# Fitting an antibody to a DUF4258 domain

This site on a DUF4258 domain-containing protein from Bacillaceae mixes hydrophobic side chains with charged groups and exposed backbone. An antibody Fv must cover the greasy parts while replacing the hydrogen bonds that polar groups lose when water is displaced. All structures and binding outcomes here are computed, not measured.

Target sequence: MMVLYSLHAKQRMNLRVISETEIKNALEHGRVIKTQEDGCIVVHHNRVRVVFAINQQQVTIVTVMPDKAFEKQVKRLAKKEKLTMKQATKKLKDIA

Starting antibody: VH: QVQLVQSGAEVKKPGSSVKVSCKASGGNFLNYTISWVRQAPGQGLEWMGGIILVIGSTNYAQKFQGRVTITADESTSTAYMELSSLRSEDTAVYYCARGSLVLGPFGFPVWGQGTTVTVSS VL: QSVLTQPPSVSEAPRQRVTISCSGSSSNIGSNDVNWYQQLPGKAPKLLIYYNSNRPSGVSDRFSGSKSGTSASLAISGLQSEDEADYYCAAWDSSSNTAVFGGGTQLTVL

Here is the predicted structure of the unmutated complex.
């Protein structure tokens, strides 16, 4: 059974430079940090958080977001070096 | 890494129930799916049912609906399968098997060692 | 009887190639991915192939899987005596919302 990605999730993955591999690692190894009121589940693994739902054995990725601490570092680098958020994210991933 | 250790062999009389445990170690328990698969002597593998731990959702094969109950205890990282109204044809090795949200409920990279349940009069 | 149909046995000489078929329906293999399991005598099953054709880490590239329509196939090349085992295909069945196994195929290496 395949993991499905919503259009919103795919757009967020591109914007935040988050790969399918990082999302699958979060589903496999991450820590569940909460269950939302709409029944969605949030997991955290390394620098990413993944919001997903399960319906009839089907996993759908609803959205993705970076860890808050990592996002702060990206914002600081983007401002300091006059980079887009995407450029700053890629630069921090390469240093790390 | 991830291991599944099952409870020991059981000998039961017809009409009774059996509850087999499956303790997981390694990894994050809620990320798992746990299925129960049995194998009668000289026979093939038969899926009984499974649980998606993060939501507690269970599914059972039609053949076992009403006789099987799958539960889990997160605090001890243990899944359970209880089969009631035992018959001689329930004599089998019972395996627990771990899946994941990525592999789906039917991809089982990790299996328990098996628990032999013998039903005899 | 098994929802997924496999030949009860297959045999082939060492270093040769054998295929094991698995036939299902539109509600299982036709709509869902196929997994394969190897079971050595006296042992628990071992995941051999997932998502039709992927091998887990540690599984030899002598094993390959494929799927076409409502049928799947496991191929084993370069047969070795340690390949003697029972092989099971498995898939999700959407009409019953359950997992189903094939009846198993006993492989003999001559």
């Amino acid at each position: 059974m395949m993991v499905l990605y919503s259009l919103h999730a795919k757009q967020r993955m591109n914007l935040r430079v988050i790969s399918e591999t990082e999302i699958k690692n979060a589903l496999e190894h991450g820590r569940v940090i909460k269950t939302q009121e709409d029944g969605c589940i949030v997991v955290h693994h390394n620098r990413v958080r993944v919001v997903f739902a399960i319906n009839q054995q089907q996993v759908t990725i609803v959205t993705v977001m970076p860890d808050k601490a990592f996002e702060k570092q990206v914002k600081r680098l983007a401002k300091k070096e006059k980079l887009t958020m995407k450029q700053a994210t890629k630069k921090l991933k390469d240093i790390a | 890494q991830v291991q599944l250790v099952q409870s020991g062999a059981e000998v039961k009389k017809p009409g009774s129930s059996v509850k087999v445990s499956c303790k997981a170690s390694g990894g994050n328990f809620l990320n798992y799916t746990i299925s129960w698969v049995r194998q009668a002597p000289g026979q093939g593998l038969e899926w009984m049912g499974g649980i998606i731990l993060v939501i507690g959702s269970t599914n059972y094969a039609q053949k076992f609906q009403g006789r099987v109950t799958i539960t889990a205890d997160e605090s001890t990282s243990t899944a359970y399968m209880e089969l009631s109204s035992l018959r001689s044809e329930d004599t089998a090795v019972y395996y627990c098997a771990r899946g994941s949200l990525v592999l789906g409920p039917f991809g089982f990279p990790v299996w328990g060692q098996g628990t032999t349940v013998t039903v005899s009069s | 009887q098994s929802v997924l149909t496999q030949p009860p046995s297959v045999s082939e000489a060492p270093r040769q190639r054998v295929t094991i078929s698995c036939s299902g329906s539109s509600s299982n293999i036709g709509s869902n991915d196929v997994n394969w399991y190897q079971q050595l005598p006296g042992k628990a099953p071992k995941l051999l192939i997932y998502y039709n054709s992927n091998r887990p880490s540690g599984v030899s590239d002598r094993f390959s899987g494929s799927k076409s329509g409502t049928s799947a196939s496991l191929a084993i090349s370069g047969l070795q005596s340690e390949d003697e085992a029972d092989y099971y295909c498995a898939a999700w069945d959407s009409s019953s919302n359950t997992a189903v196994f094939g009846g198993g195929t006993q492989l003999t290496v001559l």

Numbering runs sequentially along each chain, not by an antibody scheme. Each variant is built on and compared with the baseline, the best design so far, and its changes carry forward only where stated.

## 1. Heavy-chain N28R

Heavy-chain Asn28, in CDR-H1, hydrogen-bonds to the backbone of target His29 and Gly30. With arginine here, should we expect better binding?

Yes, improvement is expected, and N28R joins the baseline. Arginine keeps the His29 bond and packs along target His29, Gly30 and Arg31. The added contact apparently outweighs the like charge of Arg31.

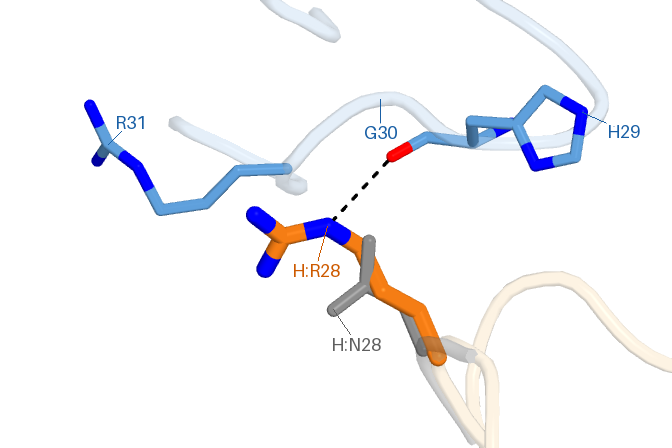
Heavy-chain N28R beside target His29, Gly30 and Arg31, with the old side chain gray, the new orange and the target blue. The close-ups each come from a single predicted structure, whose polar contacts are dashed; a bond that most other predictions lack is treated as absent in the text.

## 2. Heavy-chain N31T+P105Y

Heavy-chain Asn31 hydrogen-bonds to the target backbone at Leu27, Glu28 and Gly30; Pro105, in CDR-H3, rests against target Met1 and Gln57. True or false: these changes would cost predicted binding.

True, and the modelled loss is large. Threonine only grazes the target, and tyrosine keeps Gln57 but leaves Met1. The missing backbone bonds probably matter, though neither change is isolated.

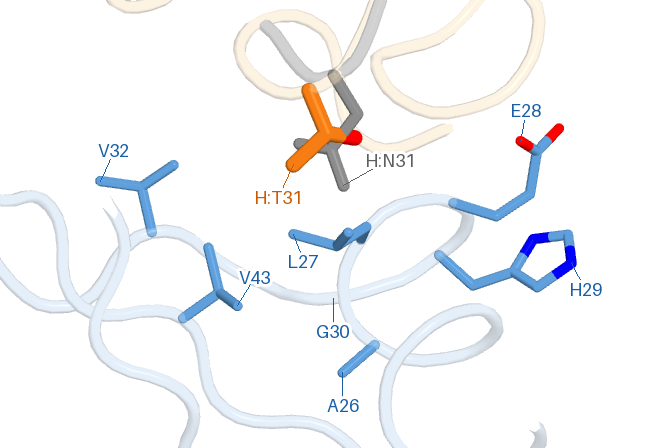
Heavy-chain N31T near target Leu27, Glu28 and Gly30.

## 3. Heavy-chain I52S+V102D, light-chain Y51M

Heavy-chain Ile52 contacts target Ile54 and Gln57, and heavy-chain Val102 contacts target Lys24 and Leu27. Light-chain Tyr51 lies against target Met1 and Met2, hydrogen-bonding to the Met1 backbone. Do the changes compromise modelled recognition?

Yes, severely. No reliable complex emerges. Serine and aspartate may be too polar for these hydrophobic contacts.

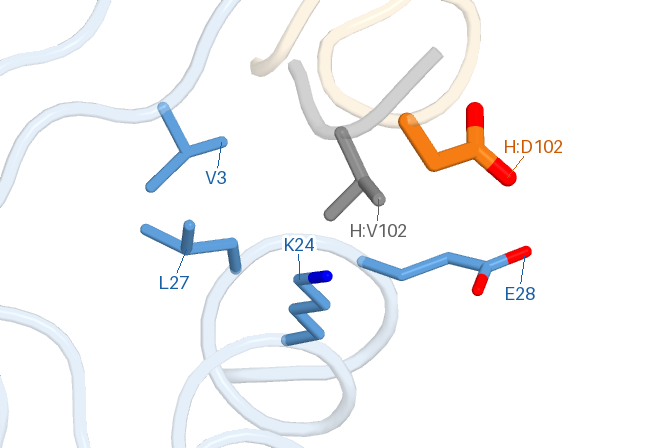
Heavy-chain V102D near target Lys24, Leu27 and Glu28.

## 4. Heavy-chain N31S+S100G+L103S

Heavy-chain Asn31 grips the target backbone, Ser100 hydrogen-bonds to target Glu28, and Leu103 has no consistent contact. Is this variant predicted to outperform the baseline?

No, it falls far short, with no dependable placement. Disturbing two hydrogen-bonding residues around Glu28 is a plausible cause.

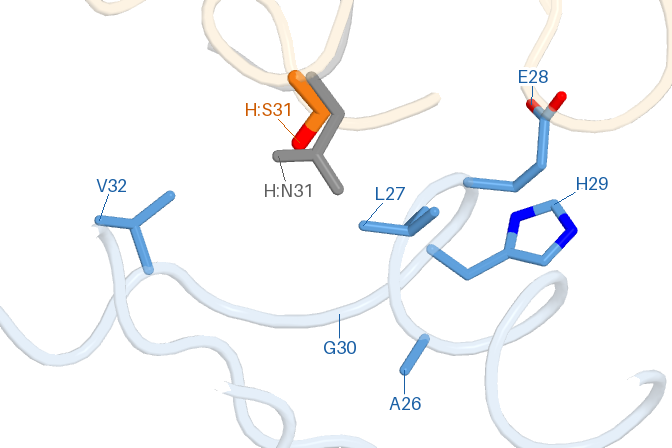
Heavy-chain N31S, overlaid on the earlier pose, near target Leu27, Glu28 and Gly30.

## 5. Heavy-chain I52L+S100P+L101K

Heavy-chain Ile52 touches target Ile54 and Gln57, Ser100 bonds to target Glu28, and Leu101 nestles against target Leu27, Phe52 and Val59. Might we expect poorer binding?

Yes, much poorer binding is expected, and the pose is uncertain. Proline lacks serine's hydroxyl, and lysine would bring charge into a greasy patch; either could contribute.

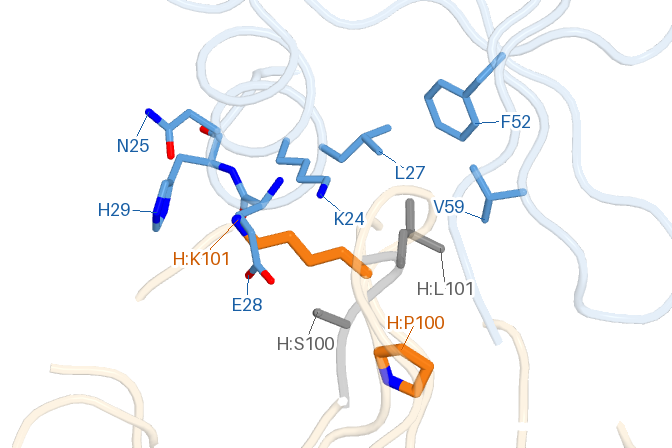
Heavy-chain L101K+S100P, overlaid on the earlier pose, near target Leu27, Glu28, Phe52 and Val59.

## 6. Heavy-chain R28N+L101F, light-chain W92S

Heavy-chain Arg28 lines target His29 to Arg31, heavy-chain Leu101 occupies the hydrophobic patch, and light-chain Trp92 touches target Gln57. Should we expect these changes to help?

No, expect a decline. Phenylalanine trades target Val59 for Ile54, while serine scarcely reaches Gln57. Undoing the earlier arginine gain may explain part of the drop.

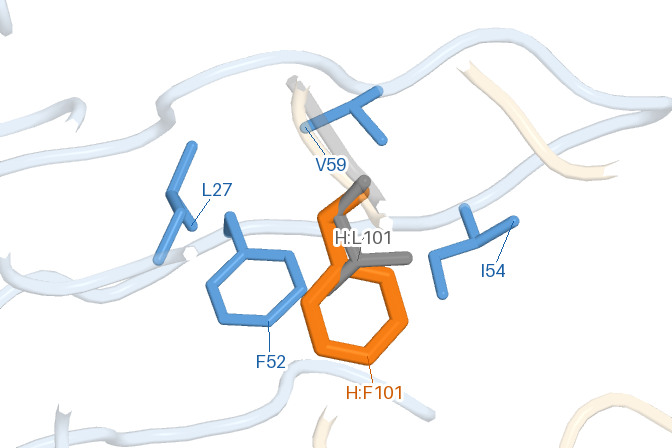
Heavy-chain L101F among target Leu27, Phe52, Ile54 and Val59.

## 7. Heavy-chain I55T

Heavy-chain Ile55, in CDR-H2, leans on target Ile41 and Ile54. True or false: threonine would cost predicted binding.

False; modelled binding is about the same, and the baseline stands. Threonine only brushes both isoleucines, suggesting that this contact contributes little.

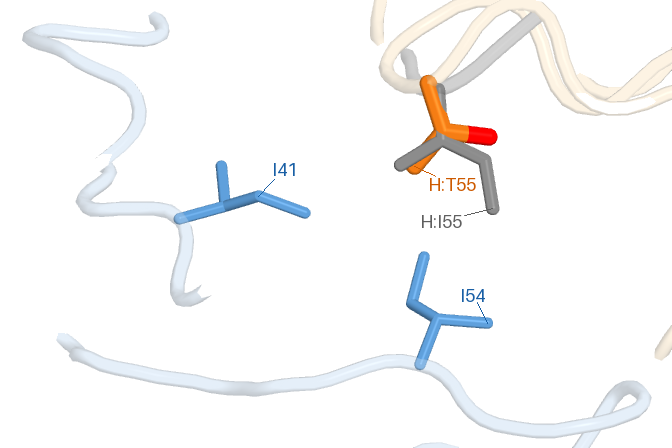
Heavy-chain I55T beside target Ile41 and Ile54.

## 8. Heavy-chain R28G+L103V+G104S

Heavy-chain Arg28 runs along target His29 to Arg31, Leu103 has no regular partner, and Gly104 skims target Met1. Is predicted recognition compromised?

Yes, badly, leaving no convincing pose. Glycine removes arginine's packing, and the other changes might reshape CDR-H3.

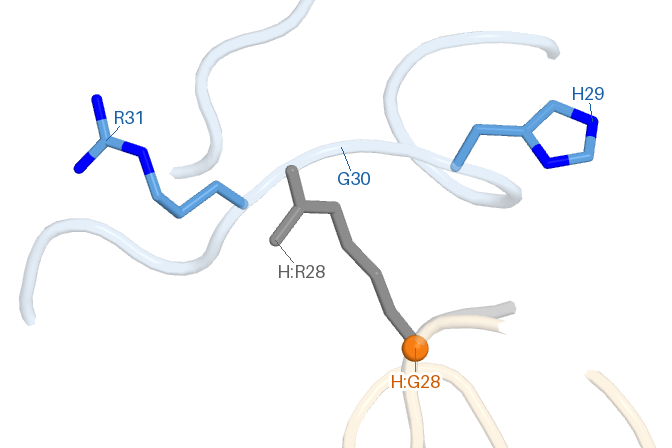
Heavy-chain R28G near target His29, Gly30 and Arg31.

## 9. Heavy-chain N31T+V102I+P105Y

Heavy-chain Asn31 bonds to the target backbone, Val102 meets target Lys24 and Leu27, and Pro105 meets target Met1 and Gln57. Is this variant predicted to beat the baseline?

No, it underperforms, though less severely than N31T+P105Y alone. Threonine now bonds to the Glu28 backbone, and isoleucine retains valine's partners. As the only difference, V102I appears to cushion the loss.

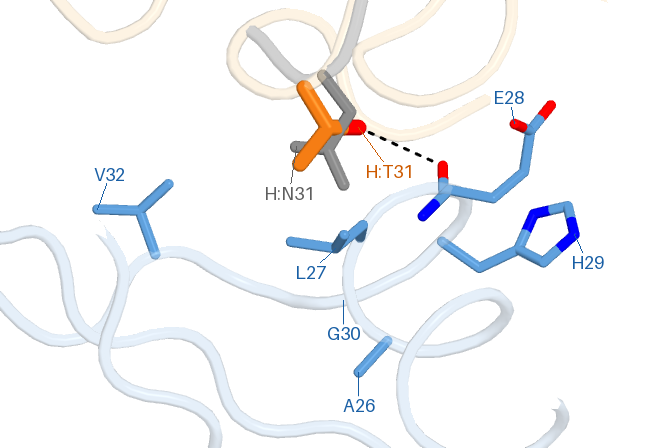
Heavy-chain N31T beside target Leu27, Glu28 and Gly30.

## 10. Heavy-chain S100G

Heavy-chain Ser100 hydrogen-bonds to target Glu28. Might glycine be expected to weaken binding?

Yes, far weaker binding is expected, with no trustworthy pose. Glu28 may need the hydroxyl as a partner, or glycine may make CDR-H3 too flexible. This change alone could account for variant 4's result.

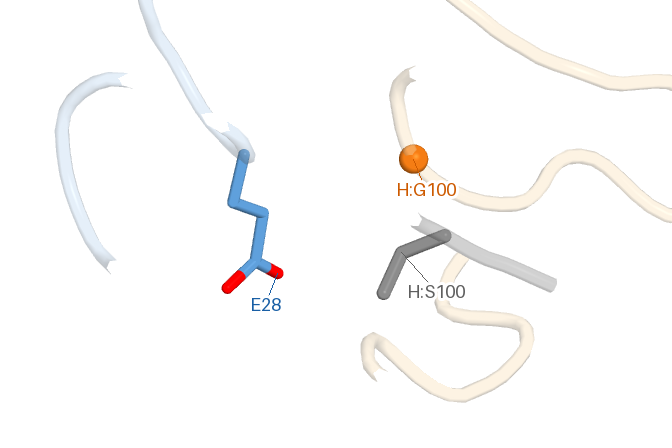
Heavy-chain S100G near target Glu28.

## 11. Heavy-chain L103R+G104Q+P105Y

Heavy-chain Leu103 lacks a stable contact, Gly104 grazes target Met1, and Pro105 touches target Met1 and Gln57. Should we expect an improvement?

No, expect a decline. Arg103 forms a salt bridge with target Glu28 and Gln104 bonds to the Gln57 backbone, but Tyr105 hardly touches Gln57. Heavy-chain Arg28 and Asn31 each lose a backbone bond, so the new contacts may come at CDR-H1's expense.

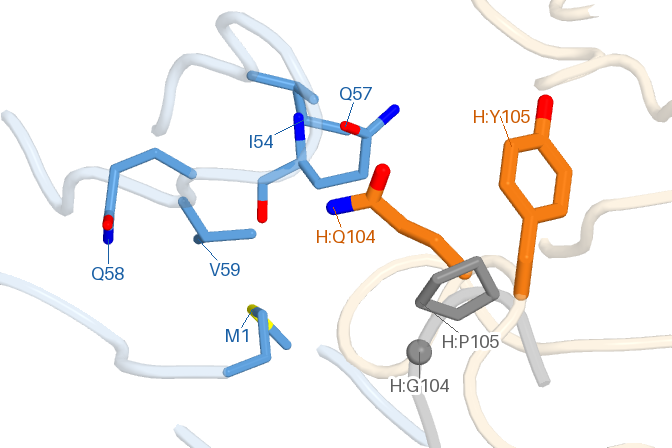
Heavy-chain G104Q+P105Y near target Met1 and Gln57, with the old binder overlaid on the new pose.

## 12. Heavy-chain R28N+V102F+L103F

Heavy-chain Arg28 covers target His29 to Arg31, Val102 sits against target Lys24 and Leu27, and Leu103 has no steady partner. True or false: these changes would cost predicted binding.

True, heavily, and no clear binding mode appears. Besides the loss of arginine, two adjacent rings may crowd the target helix.

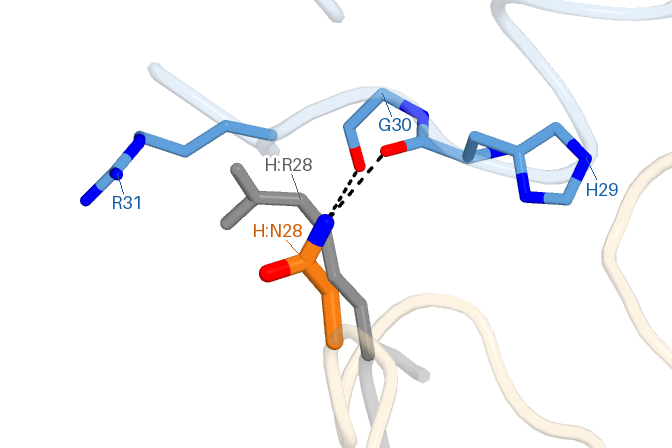
Heavy-chain R28N near target His29, Gly30 and Arg31.

## 13. Heavy-chain P105L+F106Y

Heavy-chain Pro105 contacts target Met1 and Gln57, while Phe106 makes no lasting contact. Do these changes compromise modelled recognition?

No, predicted recognition improves, and both join the baseline. Leucine keeps Gln57, tyrosine stays unengaged, and heavy-chain Val102 gains a backbone-to-backbone bond with Met1. That bond also appears in poorer variants, so the contacts leave the gain unexplained.

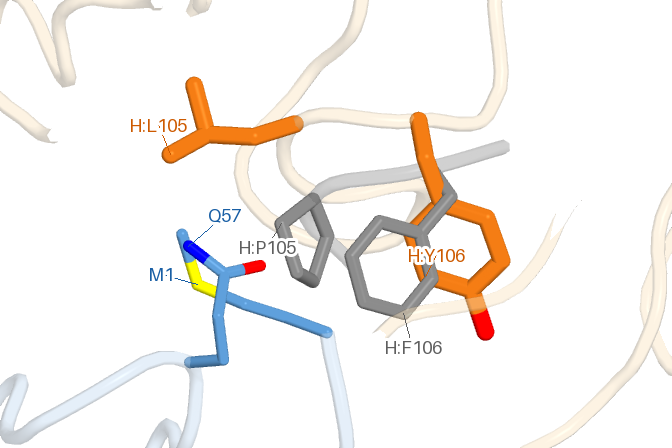
Heavy-chain P105L+F106Y near target Met1 and Gln57.

## 14. Heavy-chain N31D+I52Y+L103I

Heavy-chain Asn31 bonds to the target backbone at Leu27 and Gly30, Ile52 touches target Met1 and Ile54, and Leu103 skims target Met1 and Glu28. Is this variant predicted to outperform the baseline?

No, it trails by a wide margin and finds no reliable pose. Aspartate cannot donate asparagine's side-chain hydrogen bonds and may repel Glu28; tyrosine's bulk could also interfere.

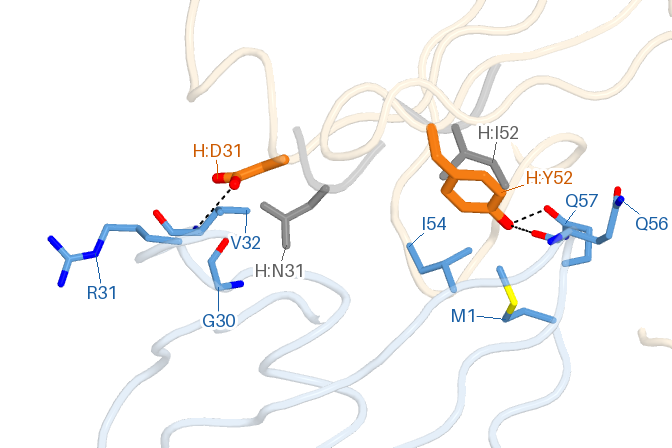
Heavy-chain N31D+I52Y near target Met1, Gly30 and Ile54.

## 15. Heavy-chain L105P, light-chain Y51F

Heavy-chain Leu105 rests on target Gln57, and light-chain Tyr51 hydrogen-bonds to the target Met1 backbone. Might we expect poorer binding?

No; binding is predicted to improve, and both changes carry forward. Proline regains Met1, phenylalanine covers Met1 and Met2, and heavy-chain Asn31 recovers its Glu28 backbone bond. Hydrophobic cover for the methionines may repay the lost tyrosine bond.

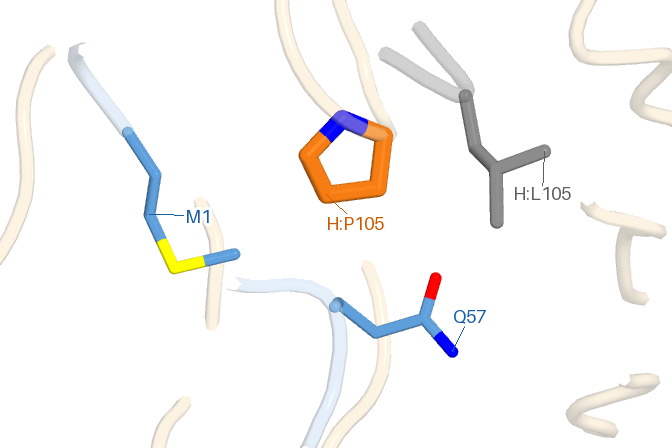
Heavy-chain L105P beside target Met1 and Gln57.

## 16. Heavy-chain I52F+V54L

Heavy-chain Ile52 meets target Ile54 and Gln57, and heavy-chain Val54 meets target Val32 and Ile41. Should we expect larger side chains to help?

No, expect a decline. Both keep their partners and leucine reaches target Phe52, but heavy-chain Leu30 loses Val32 and heavy-chain Ile55 loses Ile41. The extra bulk may displace these neighbors.

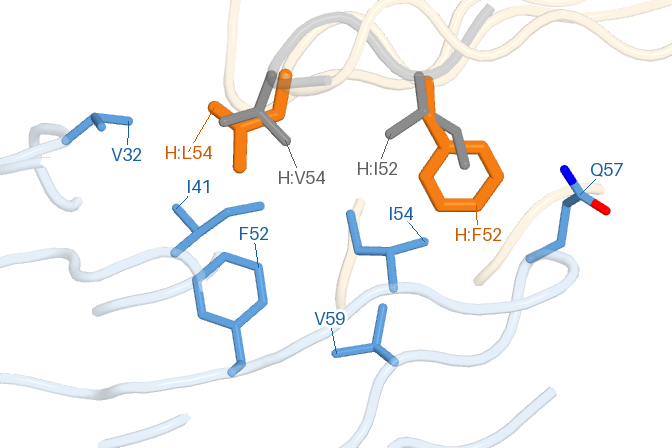
Heavy-chain V54L+I52F against target Val32, Ile41, Phe52 and Ile54.

## 17. Heavy-chain L103V, light-chain F51M+W92E

Heavy-chain Leu103 brushes target Met1. Light-chain Phe51 covers target Met1 and Met2, and light-chain Trp92 covers target Met1 and Gln57. True or false: these changes would cost predicted binding.

True, by a large amount. Valine still brushes Met1, but the new methionine disengages and glutamate only grazes Gln57. Losing both aromatic surfaces is the likeliest cause.

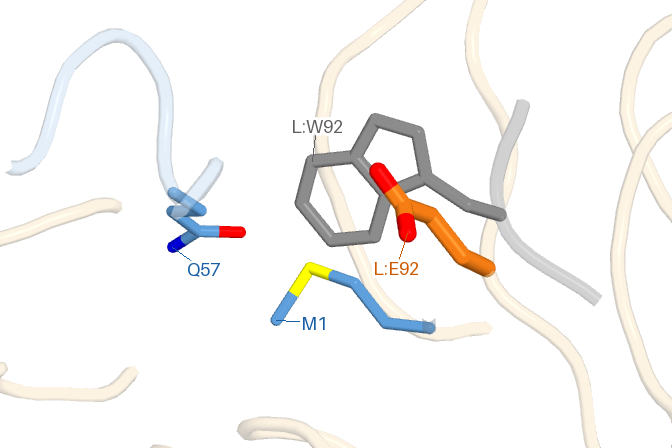
Light-chain W92E near target Met1 and Gln57.

## 18. Heavy-chain P105L+G107I, light-chain F51Y

Heavy-chain Pro105 touches target Met1 and Gln57, heavy-chain Gly107 has no consistent contact, and light-chain Phe51 covers target Met1 and Met2. Is modelled recognition compromised?

No, predicted recognition improves, and all three changes are kept. Leu105 reaches Gln57 and Val59, Ile107 grazes Met1, and Tyr51 retains Met2. Heavy-chain Tyr106 now meets Gln57, and heavy-chain Tyr32 replaces Ser100 in bonding to target Glu28. Since the other two changes restore variant 13, G107I appears responsible, perhaps by reshaping CDR-H3.

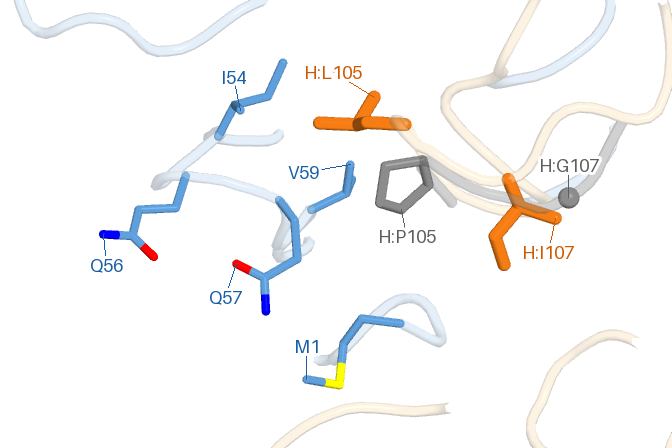
Heavy-chain P105L+G107I near target Met1, Gln57 and Val59.

## What this target wants

The best design is variant 18, carrying heavy-chain N28R+P105L+F106Y+G107I and the original light chain. It is predicted to bind far better than the start, with a confidently modelled interface.

Final sequence: VH: QVQLVQSGAEVKKPGSSVKVSCKASGGRFLNYTISWVRQAPGQGLEWMGGIILVIGSTNYAQKFQGRVTITADESTSTAYMELSSLRSEDTAVYYCARGSLVLGLYIFPVWGQGTTVTVSS VL: QSVLTQPPSVSEAPRQRVTISCSGSSSNIGSNDVNWYQQLPGKAPKLLIYYNSNRPSGVSDRFSGSKSGTSASLAISGLQSEDEADYYCAAWDSSSNTAVFGGGTQLTVL

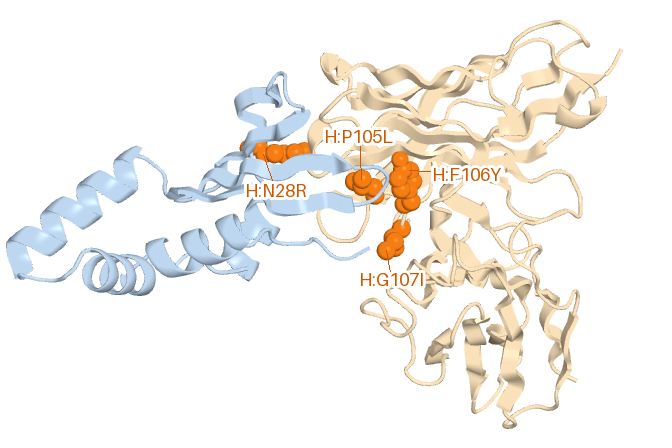
The final complex, with the target pale blue, the binder pale orange and side chains that differ from the start as orange spheres.

Along the target's polar stretch, the predictions favor heavy-chain Arg28 for packing, Asn31 for backbone hydrogen bonds, and a hydroxyl partner for target Glu28, supplied by heavy-chain Ser100 or Tyr32.

On the hydrophobic face, they favor modest aliphatic side chains: heavy-chain Leu101 and Val102 around target Leu27, and heavy-chain Leu30, Ile52 and Val54 over target Val32, Ile41 and Ile54. Heavy-chain position 55 tolerates threonine. Near target Met2, Gln56 and Gln57, they favor aromatics at light-chain 51 and 92, alongside heavy-chain Leu105, Tyr106 and Ile107.

They disfavor glycine at heavy-chain 100. Less certainly, because these changes came in groups, they argue against replacing heavy-chain Asn31, charging heavy-chain 101 or 102, enlarging CDR-H2 side chains, placing tyrosine at heavy-chain 105, or removing the light-chain rings.